# Side-chain replacements in a minibinder against an Algiphilus FMN reductase

A leucine flanked by glycines marks this site on the NADPH-dependent FMN reductase from Algiphilus. It lies in a loop just before a helix bearing leucine and arginine side chains, so a binder meets hydrocarbon, exposed backbone and positive charge close together.

Target sequence: MTQILCIAGSLRSGSYNVRLLEAAQALVAGAGHQPVPMDGDTLRALPLMDQDLEAREGLPDAAKRIKRAFAGADGVLMACPEYNGSITPLLKNVIDWTSRPDDDHPASACFGGKPMALIGASPGGLGGLRGLRHVREILGNLGALVVPAQLAVARAGDAFPGDGSAVLGDERQQQALAAVVDNLLHWVRAARGAA

Starting minibinder: SDELLAVIREVVKQLRLAFDDDDDDDDDDDGSGAVRVFEDDDMVTLKLKKEMKEYLEEYAEFLKEDFGVDVELDDDADNVVLRIRLN

Co-folded model of the target and the binder:
């Protein structure tokens, strides 16, 4: 059973990217695999990256939990909100701490060759496309296998059913989301087969 | 240039998702889709239905700002034409 770590770069109430991630998690489960949502309390507990803190105390407990989740996942699905045309502070902070040295889970176990898929949602007309470019570059620099399929959901205020269902409201967008999930799972299988 | 072409392909994908390109089977003719792409060595040309114009303006600005490329948005009878110069 394939385990897919699922992380949203926002924790705010009403986040479109949290809703988009929930729809993608349902698709992972519907494909017969295990979505593993990143625990929100762990994300809230993660201090801002601080090398003086690291030098005094080592990695925070929250960072160790996040690294364990990345290292244990067969693939990662990221819902990437766009702040100011770029990655959110939350998601960048997760990546920054996860990249720090740790005897138990080095950055290579968290990123190196690991299949990752990116999705995003924004009220604007680009759907967060600028931010997705930045996240792809950051993860690529860390050695992650960022899969080619991605989805930027434009005009996100209209993209989700009013009843709170974990789906996109438009069938074409829902099919496109499924294609991203399928692409991620394809590369997870390919990476395991190459071992 | 390879990055630019990859981004243009992503823009085409987003336009097709927004404008029923997969549902153009009611006119399942070659070259009759909602988003038609023409590429040569110097230019990528997108021909789209007229109602797509306001969405194209956002993508044209994105390509100009992020890649510094010449992008022209123009009308062609019943279509809107986006020309992206690759040099």
């Amino acid at each position: 059973m394939t385990q897919i770590l699922c992380i949203a770069g926002s924790l705010r109430s009403g986040s479109y990217n949290v809703r988009l991630l929930e729809a993608a998690q349902a698709l992972v489960a519907g494909a017969g695999h295990q979505p593993v949502p990143m625990d929100g309390d762990t994300l809230r507990a993660l201090p801002l990256m601080d090398q003086d803190l690291e030098a005094r105390e080592g990695l925070p407990d929250a960072a160790k939990r996040i690294k364990r989740a990345f290292a244990g996942a067969d693939g990662v699905l990221m819902a990437c909100p766009e702040y100011n045309g770029s990655i959110t502070p939350l998601l960048k902070n997760v990546i920054d701490w996860t990249s720090r040295p740790d005897d138990d889970h080095p950055a290579s176990a968290c990123f190196g060759g690991k299949p990752m898929a990116l999705i995003g949602a924004s009220p604007g007309g680009l759907g967060g496309l600028r931010g997705l470019r930045h996240v792809r570059e950051i993860l690529g620099n860390l050695g992650a296998l960022v899969v080619p399929a991605q989805l930027a959901v434009a005009r996100a205020g209209d993209a989700f059913p009013g009843d709170g269902s974990a789906v996109l409201g438009d069938e074409r967008q829902q099919q496109a989301l499924a294609a991203v999930v399928d692409n991620l799972l394809h590369w997870v299988r390919a990476a395991r087969g190459a071992a | 240039s390879d990055e630019l072409l990859a981004v243009i392909r992503e823009v085409v994908k987003q336009l097709r998702l927004a404008f029923d390109d997969d549902d153009d089977d009611d006119d399942d003719d070659d070259g009759s889709g909602a988003v038609r792409v023409f590429e040569d060595d110097d230019m990528v040309t997108l021909k789209l239905k007229k109602e797509m114009k306001e969405y194209l303006e956002e993508y044209a600005e994105f390509l100009k700002e992020d890649f510094g490329v010449d992008v022209e948005l123009d009308d062609d009878a019943d279509n809107v034409v986006l020309r992206i110069r690759l040099n």

All complexes described here are predicted structures, and every effect on binding is computed from their interfaces rather than measured.

The 87-residue binder approaches with two helices. From helix 1, Glu3 forms a salt bridge with target Arg133, Glu10 lies against target Leu129 and Gln150, and Lys13 hydrogen-bonds to the Gln150 backbone. From helix 2, Glu58, Tyr59 and Phe62 gather around the target's loop leucine, Leu126, while Glu65 and Asp66 pair with target Arg130.

Each mutant is made from the running best, initially the starting design, and compared with it. All replacements are in the binder, and residues numbered above 87 always belong to the target.

## Gln14Tyr/Leu17Met/Phe19Gln/Phe62Ala

In helix 1, Gln14 grazes target Ala152, Leu17 rests on Ala176, and Phe19 just reaches Arg172. In helix 2, Phe62 lies against target Leu126, Leu129 and Arg130.

The mutant ranks worse than the starting design and is set aside. It cannot be placed reliably on the target, so its contacts are unknown. Cutting a well-packed ring down to a methyl group is a plausible cost, but any of the replacements could contribute.

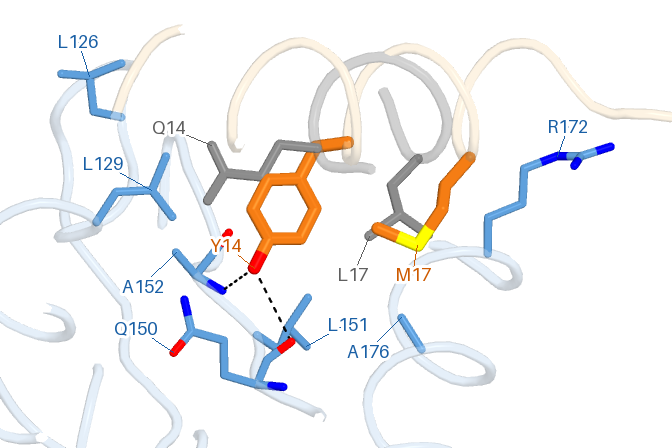
Gln14Tyr and Leu17Met near target Ala152, Arg172 and Ala176, with old side chains in gray, new ones in orange and target residues in blue. Here and below, any dashes link polar atoms that lie close in one sampled model; the text follows the consensus of the predictions, so the two can differ.

## Asp20Tyr/Glu58Tyr

Tyrosines replace two acids: Asp20, in the loop after helix 1, which brushes target Arg172, and Glu58, in helix 2, which sits against Gly125 and Leu126.

The pair is predicted to impair binding, and the starting design stays. No dependable pose emerges, leaving it open whether added bulk or lost negative charge is responsible.

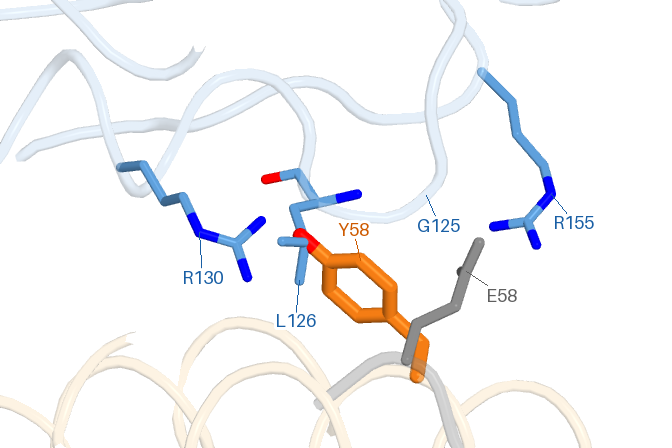
Glu58Tyr near target Gly125, Leu126 and Arg130, with the mutant laid onto the earlier design's pose.

## Glu3Ala/Leu17Met/Ala18His/Phe62Met

Along helix 1, Glu3 pairs with target Arg133, Leu17 touches Ala176, and Ala18 has no steady partner. Phe62 of helix 2 covers target Leu126, Leu129 and Arg130.

This combination ranks lower and is dropped. Its position on the target is uncertain, so contacts cannot explain the result, although giving up both a salt-bridging acid and an aromatic ring may matter.

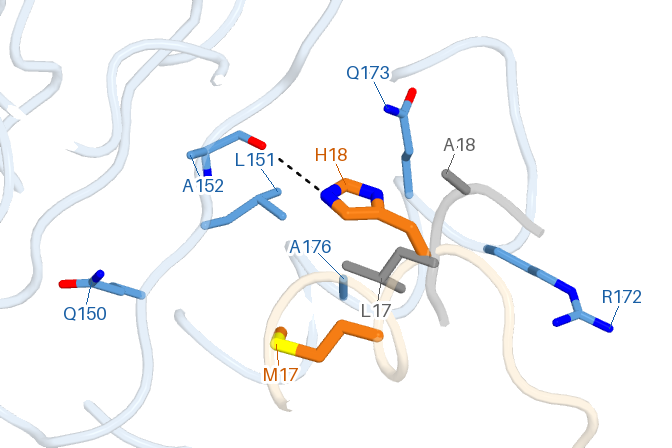
Leu17Met and Ala18His beside target Ala152, Arg172, Gln173 and Ala176.

## Gln14Thr

Gln14 of helix 1 has a long, flexible side chain that makes only glancing contact with Ala152, in a target strand. Threonine is shorter and branches next to the backbone.

The mutant ranks far better and becomes the running best. Thr14 packs against target Ala152, and contacts appear farther along the helix: Leu17 meets target Gln173, the Ala18 backbone hydrogen-bonds to Arg155, and Phe19 leans on the same arginine. The compact side chain probably lets the end of helix 1 seat more closely. A replacement can thus matter through its neighbors' contacts as well as its own.

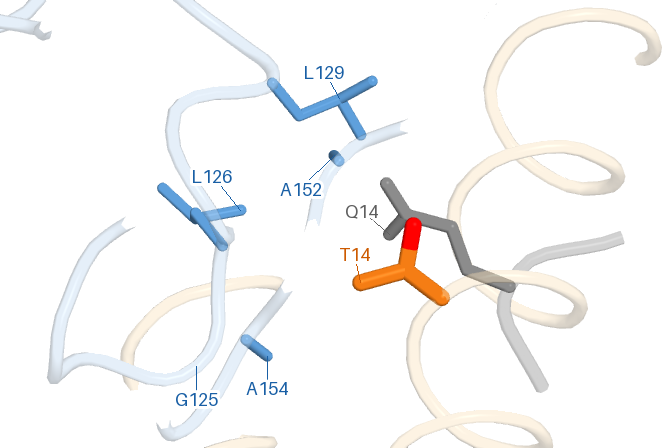
Gln14Thr with target Leu126, Leu129, Ala152 and Ala154.

## Lys13Pro/Glu58Asp

In the running best, Lys13 of helix 1 hydrogen-bonds to the backbone of target Gln150. Glu58 of helix 2 bonds to the backbone of Gly125 and lies against Gly125 and Leu126.

Together the replacements are predicted to impair binding greatly, and neither is kept. Pro13 has no steady target contact, and Asp58 retains only the packing against Leu126. Some contacts form elsewhere, including Thr14 with target Leu129, but Glu3 loses its salt bridge and Glu10 leaves Leu129. Proline lacks the amide hydrogen that a helix uses, so it may distort helix 1, though this mutant alone cannot separate the two effects.

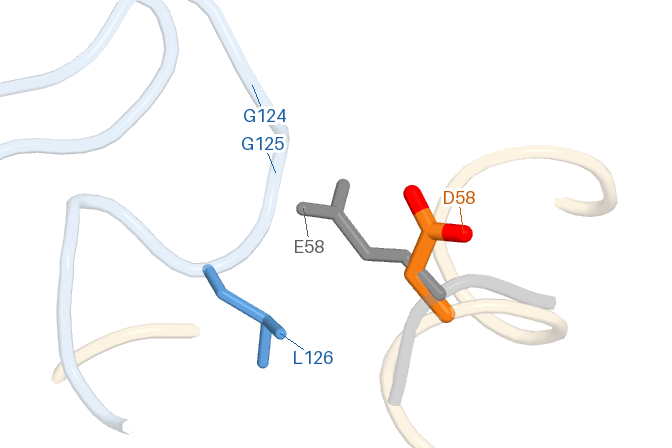
Glu58Asp beside target Gly124, Gly125 and Leu126.

## Phe19Asp

At the end of helix 1, the ring of Phe19 rests against target Arg155. Aspartate puts a small, negatively charged group in its place.

The mutant ranks worse, so phenylalanine stays. Asp19 makes a backbone hydrogen bond to target Arg172, but forms no salt bridge with Arg155. Arginine offers a flat guanidinium group and a hydrocarbon stem as well as a charge, and a ring seems to suit it better from this position.

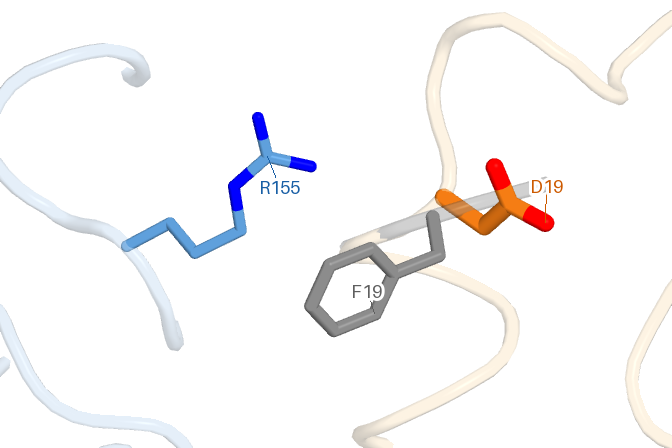
Phe19Asp next to target Arg155.

## Glu58Asp

Here Glu58 alone is shortened by one methylene group, where helix 2 meets target Leu126 and hydrogen-bonds to the Gly125 backbone.

The replacement is predicted to impair binding and is not carried forward. Asp58 only skims those residues, and the hydrogen bond is gone. Since the charge is unchanged, poorer contact with the loop is the likely cause. The loss is smaller than for Lys13Pro/Glu58Asp, suggesting that the proline carries a cost of its own.

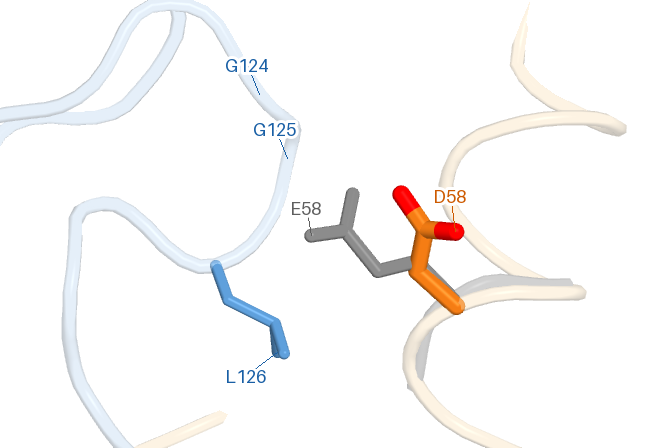
Glu58Asp at the target loop containing Gly124, Gly125 and Leu126.

## Met52His/Glu58Ile/Tyr59Leu/Glu61Lys

Met52 lies in a binder loop without steady target contact. In helix 2, Glu58 and Tyr59 each bond to the backbone of target Gly125 and pack against Gly125 and Leu126, while Glu61 grazes Arg130.

This mutant ranks higher and takes over as the running best. Ile58 retains the packing against Gly125 and Leu126, and Leu59 touches Leu126, although neither keeps the hydrogen bond. His52 and Lys61 have no steady partners. Binder Val11 gains contact with Leu126, and Phe62 shifts from Leu126 to Leu129. Aliphatic packing around the target leucine may compensate for the lost bonds, but no single replacement can take the credit.

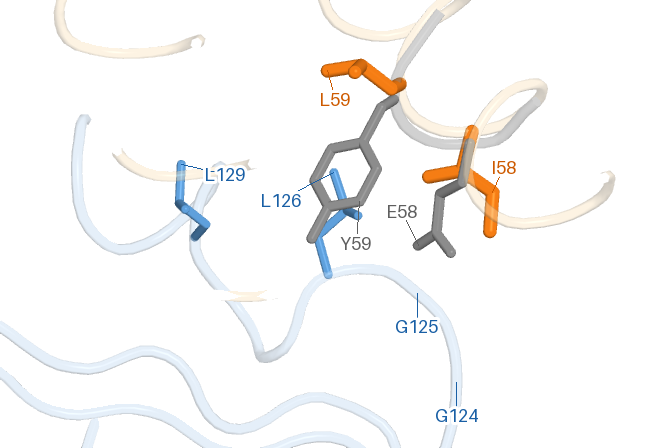
Glu58Ile and Tyr59Leu with target Gly125, Leu126 and Leu129.

## Val11Ala/Ile58Glu

Val11 of helix 1 contacts target Leu126 and Leu129, and Ile58 of helix 2 contacts Gly125 and Leu126. The mutant trims the first and returns the second to glutamate.

It is predicted to improve binding, and both replacements enter the running best. Ala11 scarcely reaches Leu129, and Glu58 packs against Leu126 despite lying near the like charge of target Glu82. Elsewhere, binder Thr14 gains Leu126, and Asp66 hydrogen-bonds to target His134. A smaller residue at position 11 may let the helices settle differently, but the local contacts do not explain the gain, and neither replacement is tested alone.

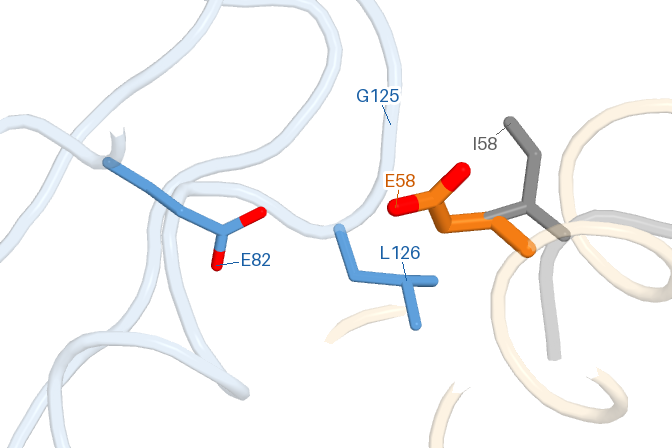
Ile58Glu near target Glu82, Gly125 and Leu126.

## Glu3Asp/Phe19Tyr

These conservative replacements lie at opposite ends of helix 1, where Glu3 forms a salt bridge with target Arg133 and Phe19 leans on Arg155.

The mutant ranks lower, leaving the running best unchanged. Asp3 keeps the salt bridge and Tyr19 keeps the packing, so the contacts offer no explanation. Preserving a type of interaction does not guarantee the same predicted binding.

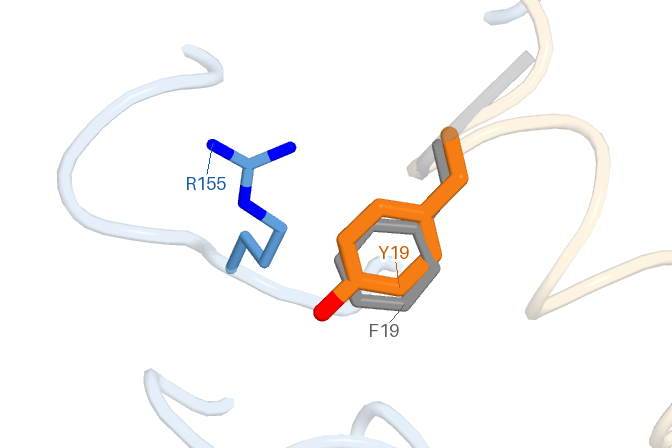
Phe19Tyr beside target Arg155.

## Lys13Glu/Leu17Asp/Tyr55Asp/Phe62Trp

In helix 1, Lys13 bonds to the backbone of target Gln150, and Leu17 lies against Arg172 and Gln173. In helix 2, Tyr55 touches target Gly125 and Arg155, and Phe62 spans Leu129, Arg130 and Arg133.

The combination ranks far worse and is discarded. Glu13 has no steady contact, Asp17 keeps only Gln173, and Trp62 keeps Leu129 and Arg130. Asp55 gains a salt bridge with Arg155 and a hydrogen bond to the Gly125 backbone. However, binder Ala18 and Asp20 lose their backbone bonds to the target, and Asp66 loses its bridge to Arg133. These scattered losses probably outweigh the new polar contacts.

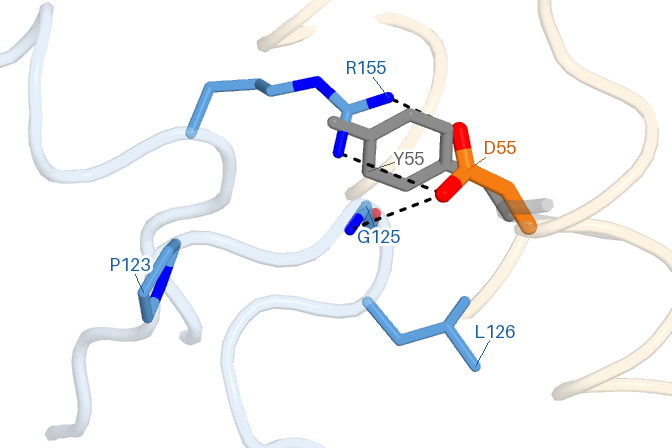
Tyr55Asp among target Pro123, Gly125, Leu126 and Arg155.

## Ala18Trp/Phe19Lys/Phe62Trp/Asp66Gln

Ala18 and Phe19 hold the end of helix 1 against target Arg155. In helix 2, Phe62 covers target Leu129, Arg130 and Arg133, while Asp66 pairs with both arginines and hydrogen-bonds to His134.

This set is predicted to impair binding severely, and the running best stands. Trp18 bonds to the backbone of target Ala154 and spreads over Ala154, Arg155, Asp158, Ala159 and Gln173, while Trp62 adds Leu126. Lys19 and Gln66, however, have no steady contacts. The broader tryptophan packing apparently fails to make up for losing the ring at 19 and the charge at 66, though the tryptophans may themselves be costly.

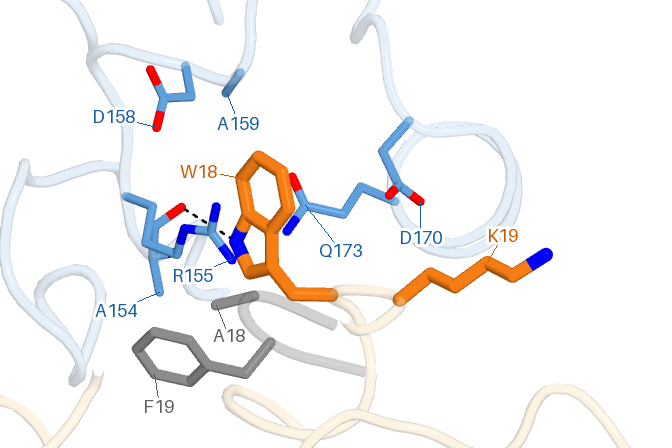
Ala18Trp and Phe19Lys near target Ala154, Arg155, Asp158 and Gln173.

## Tyr55Met

Tyr55 of helix 2 rests against target Gly125 and Arg155. Methionine exchanges its ring for a flexible, nonpolar chain.

The mutant ranks about the same, and tyrosine is retained. Met55 makes only light contact with target Gly125, Leu126, Ala154 and Arg155, which suggests that close aromatic packing is dispensable here.

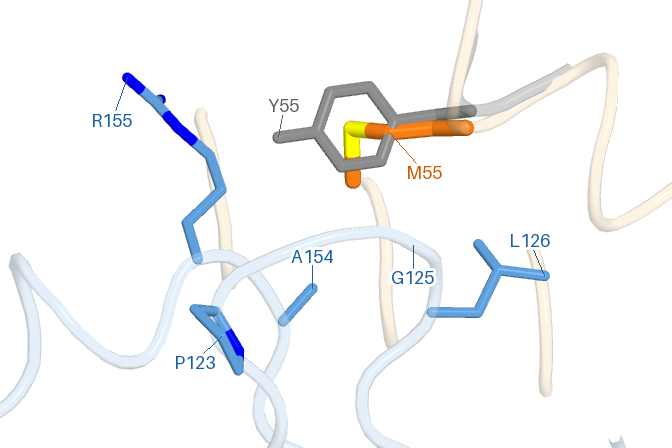
Tyr55Met with target Gly125, Leu126, Ala154 and Arg155.

## Asp22Glu/Asp23Ser

Both aspartates belong to the binder's acidic loop. Asp22 lies near the like charge of target Asp170, and Asp23 has no steady contact in the running best.

Predicted binding is essentially unchanged, so the pair is not adopted. Glu22 forms a salt bridge with target Arg155, and Ser23 remains unengaged. Meanwhile, binder Asp20 loses its backbone bond to Arg172, and Lys61 comes near the like charge of Arg130. The changes may cancel, or this loop may contribute little.

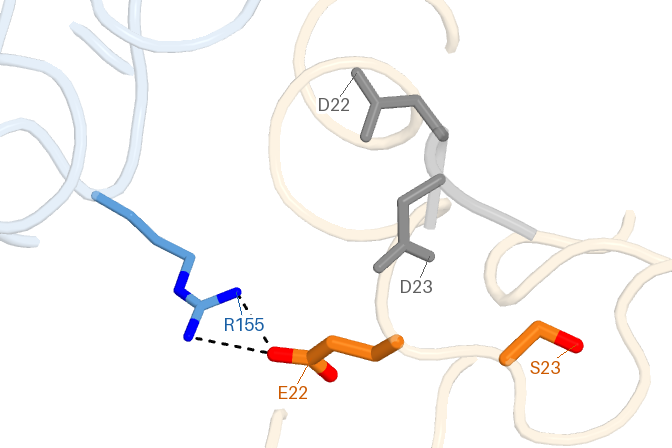
Asp22Glu and Asp23Ser near target Arg155, with the old binder laid onto the new pose.

## Asp22Glu

This replacement lengthens the loop acid near target Asp170 while leaving binder Asp23 in place.

The mutant ranks roughly level with the running best, which is kept. Glu22 has no steady target contact, and the Asp20 backbone bond to Arg172 again disappears. Similar outcomes with and without the Arg155 salt bridge suggest that it adds little.

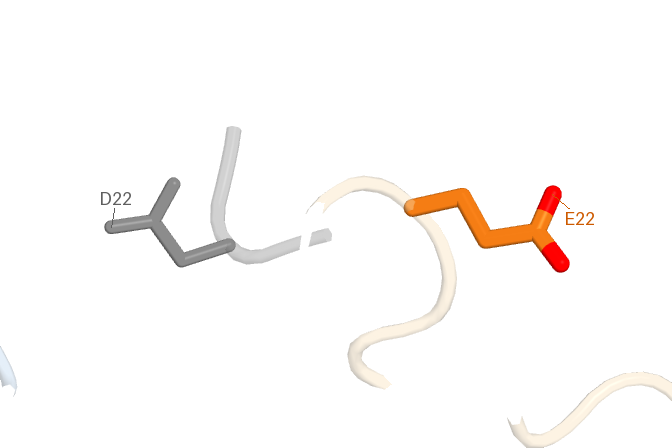
Asp22Glu with the old binder laid onto the new pose and no target residue close enough to be drawn.

## Leu15Trp

Leu15 of helix 1 sits against target Leu126. Tryptophan brings a much larger side chain that can also donate a hydrogen bond.

The mutant ranks worse, and leucine stays. Trp15 keeps the Leu126 contact and bonds to the Gly125 backbone, and binder Glu58 gains hydrogen bonds to the same loop. Yet Thr14 moves from target Leu126 to Ala154, Leu17 leaves Gln173, and Ala18 no longer packs against Arg155. The bulky ring probably nudges helix 1 out of its seat.

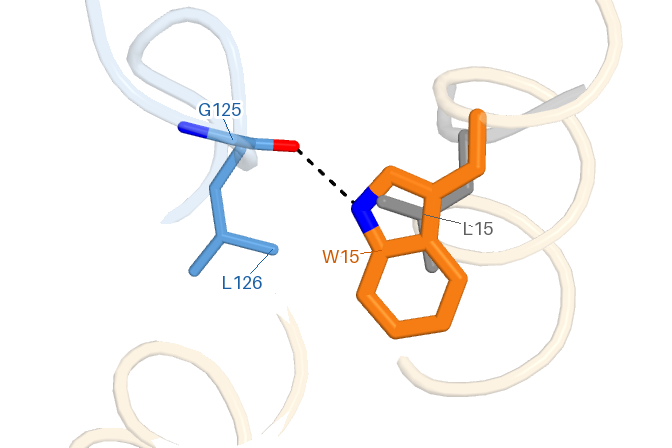
Leu15Trp beside target Gly125 and Leu126.

## The resulting design

The overall best is Val11Ala/Gln14Thr/Met52His/Tyr59Leu/Glu61Lys, with position 58 back at its original glutamate. It ranks far better than the starting design, and its interface is predicted with confidence.

Final sequence: SDELLAVIREAVKTLRLAFDDDDDDDDDDDGSGAVRVFEDDDMVTLKLKKEHKEYLEELAKFLKEDFGVDVELDDDADNVVLRIRLN

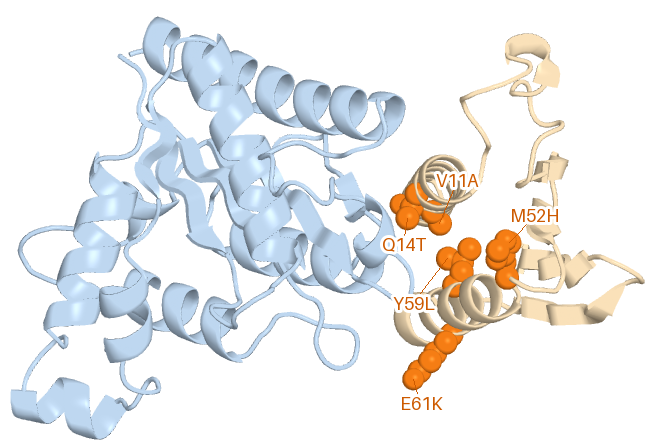
The whole final complex, with the target in pale blue, the binder in pale orange and side chains that differ from the start as orange spheres.

## What this target wants from a binder

The predictions favor compact side chains where helix 1 meets target Leu126 and Ala152. Threonine at binder position 14 has the clearest support, and leucine is preferred to tryptophan at 15. Lys13 reaches the Gln150 backbone, Leu17 lies against Arg172 and Gln173, and Ala18 and the Phe19 ring engage Arg155.

On helix 2, the favored design sets Glu58 and Leu59 against target Leu126 and lays Phe62 across Leu129, Arg130 and Arg133. Acids at binder positions 3, 65 and 66 pair with those arginines. Support for Ala11, Leu59, Phe62 and Asp66 comes only from combined replacements and modelled contacts, so it is less certain. Position 55 tolerates methionine, and loop positions 22 and 23 tolerate the modest changes tried.

The predictions argue against aspartate at 19 or 58, tryptophan at 15 and, probably, proline at 13. They favor preserving the fit of both helices over gaining a hydrogen bond or salt bridge at the expense of neighboring contacts.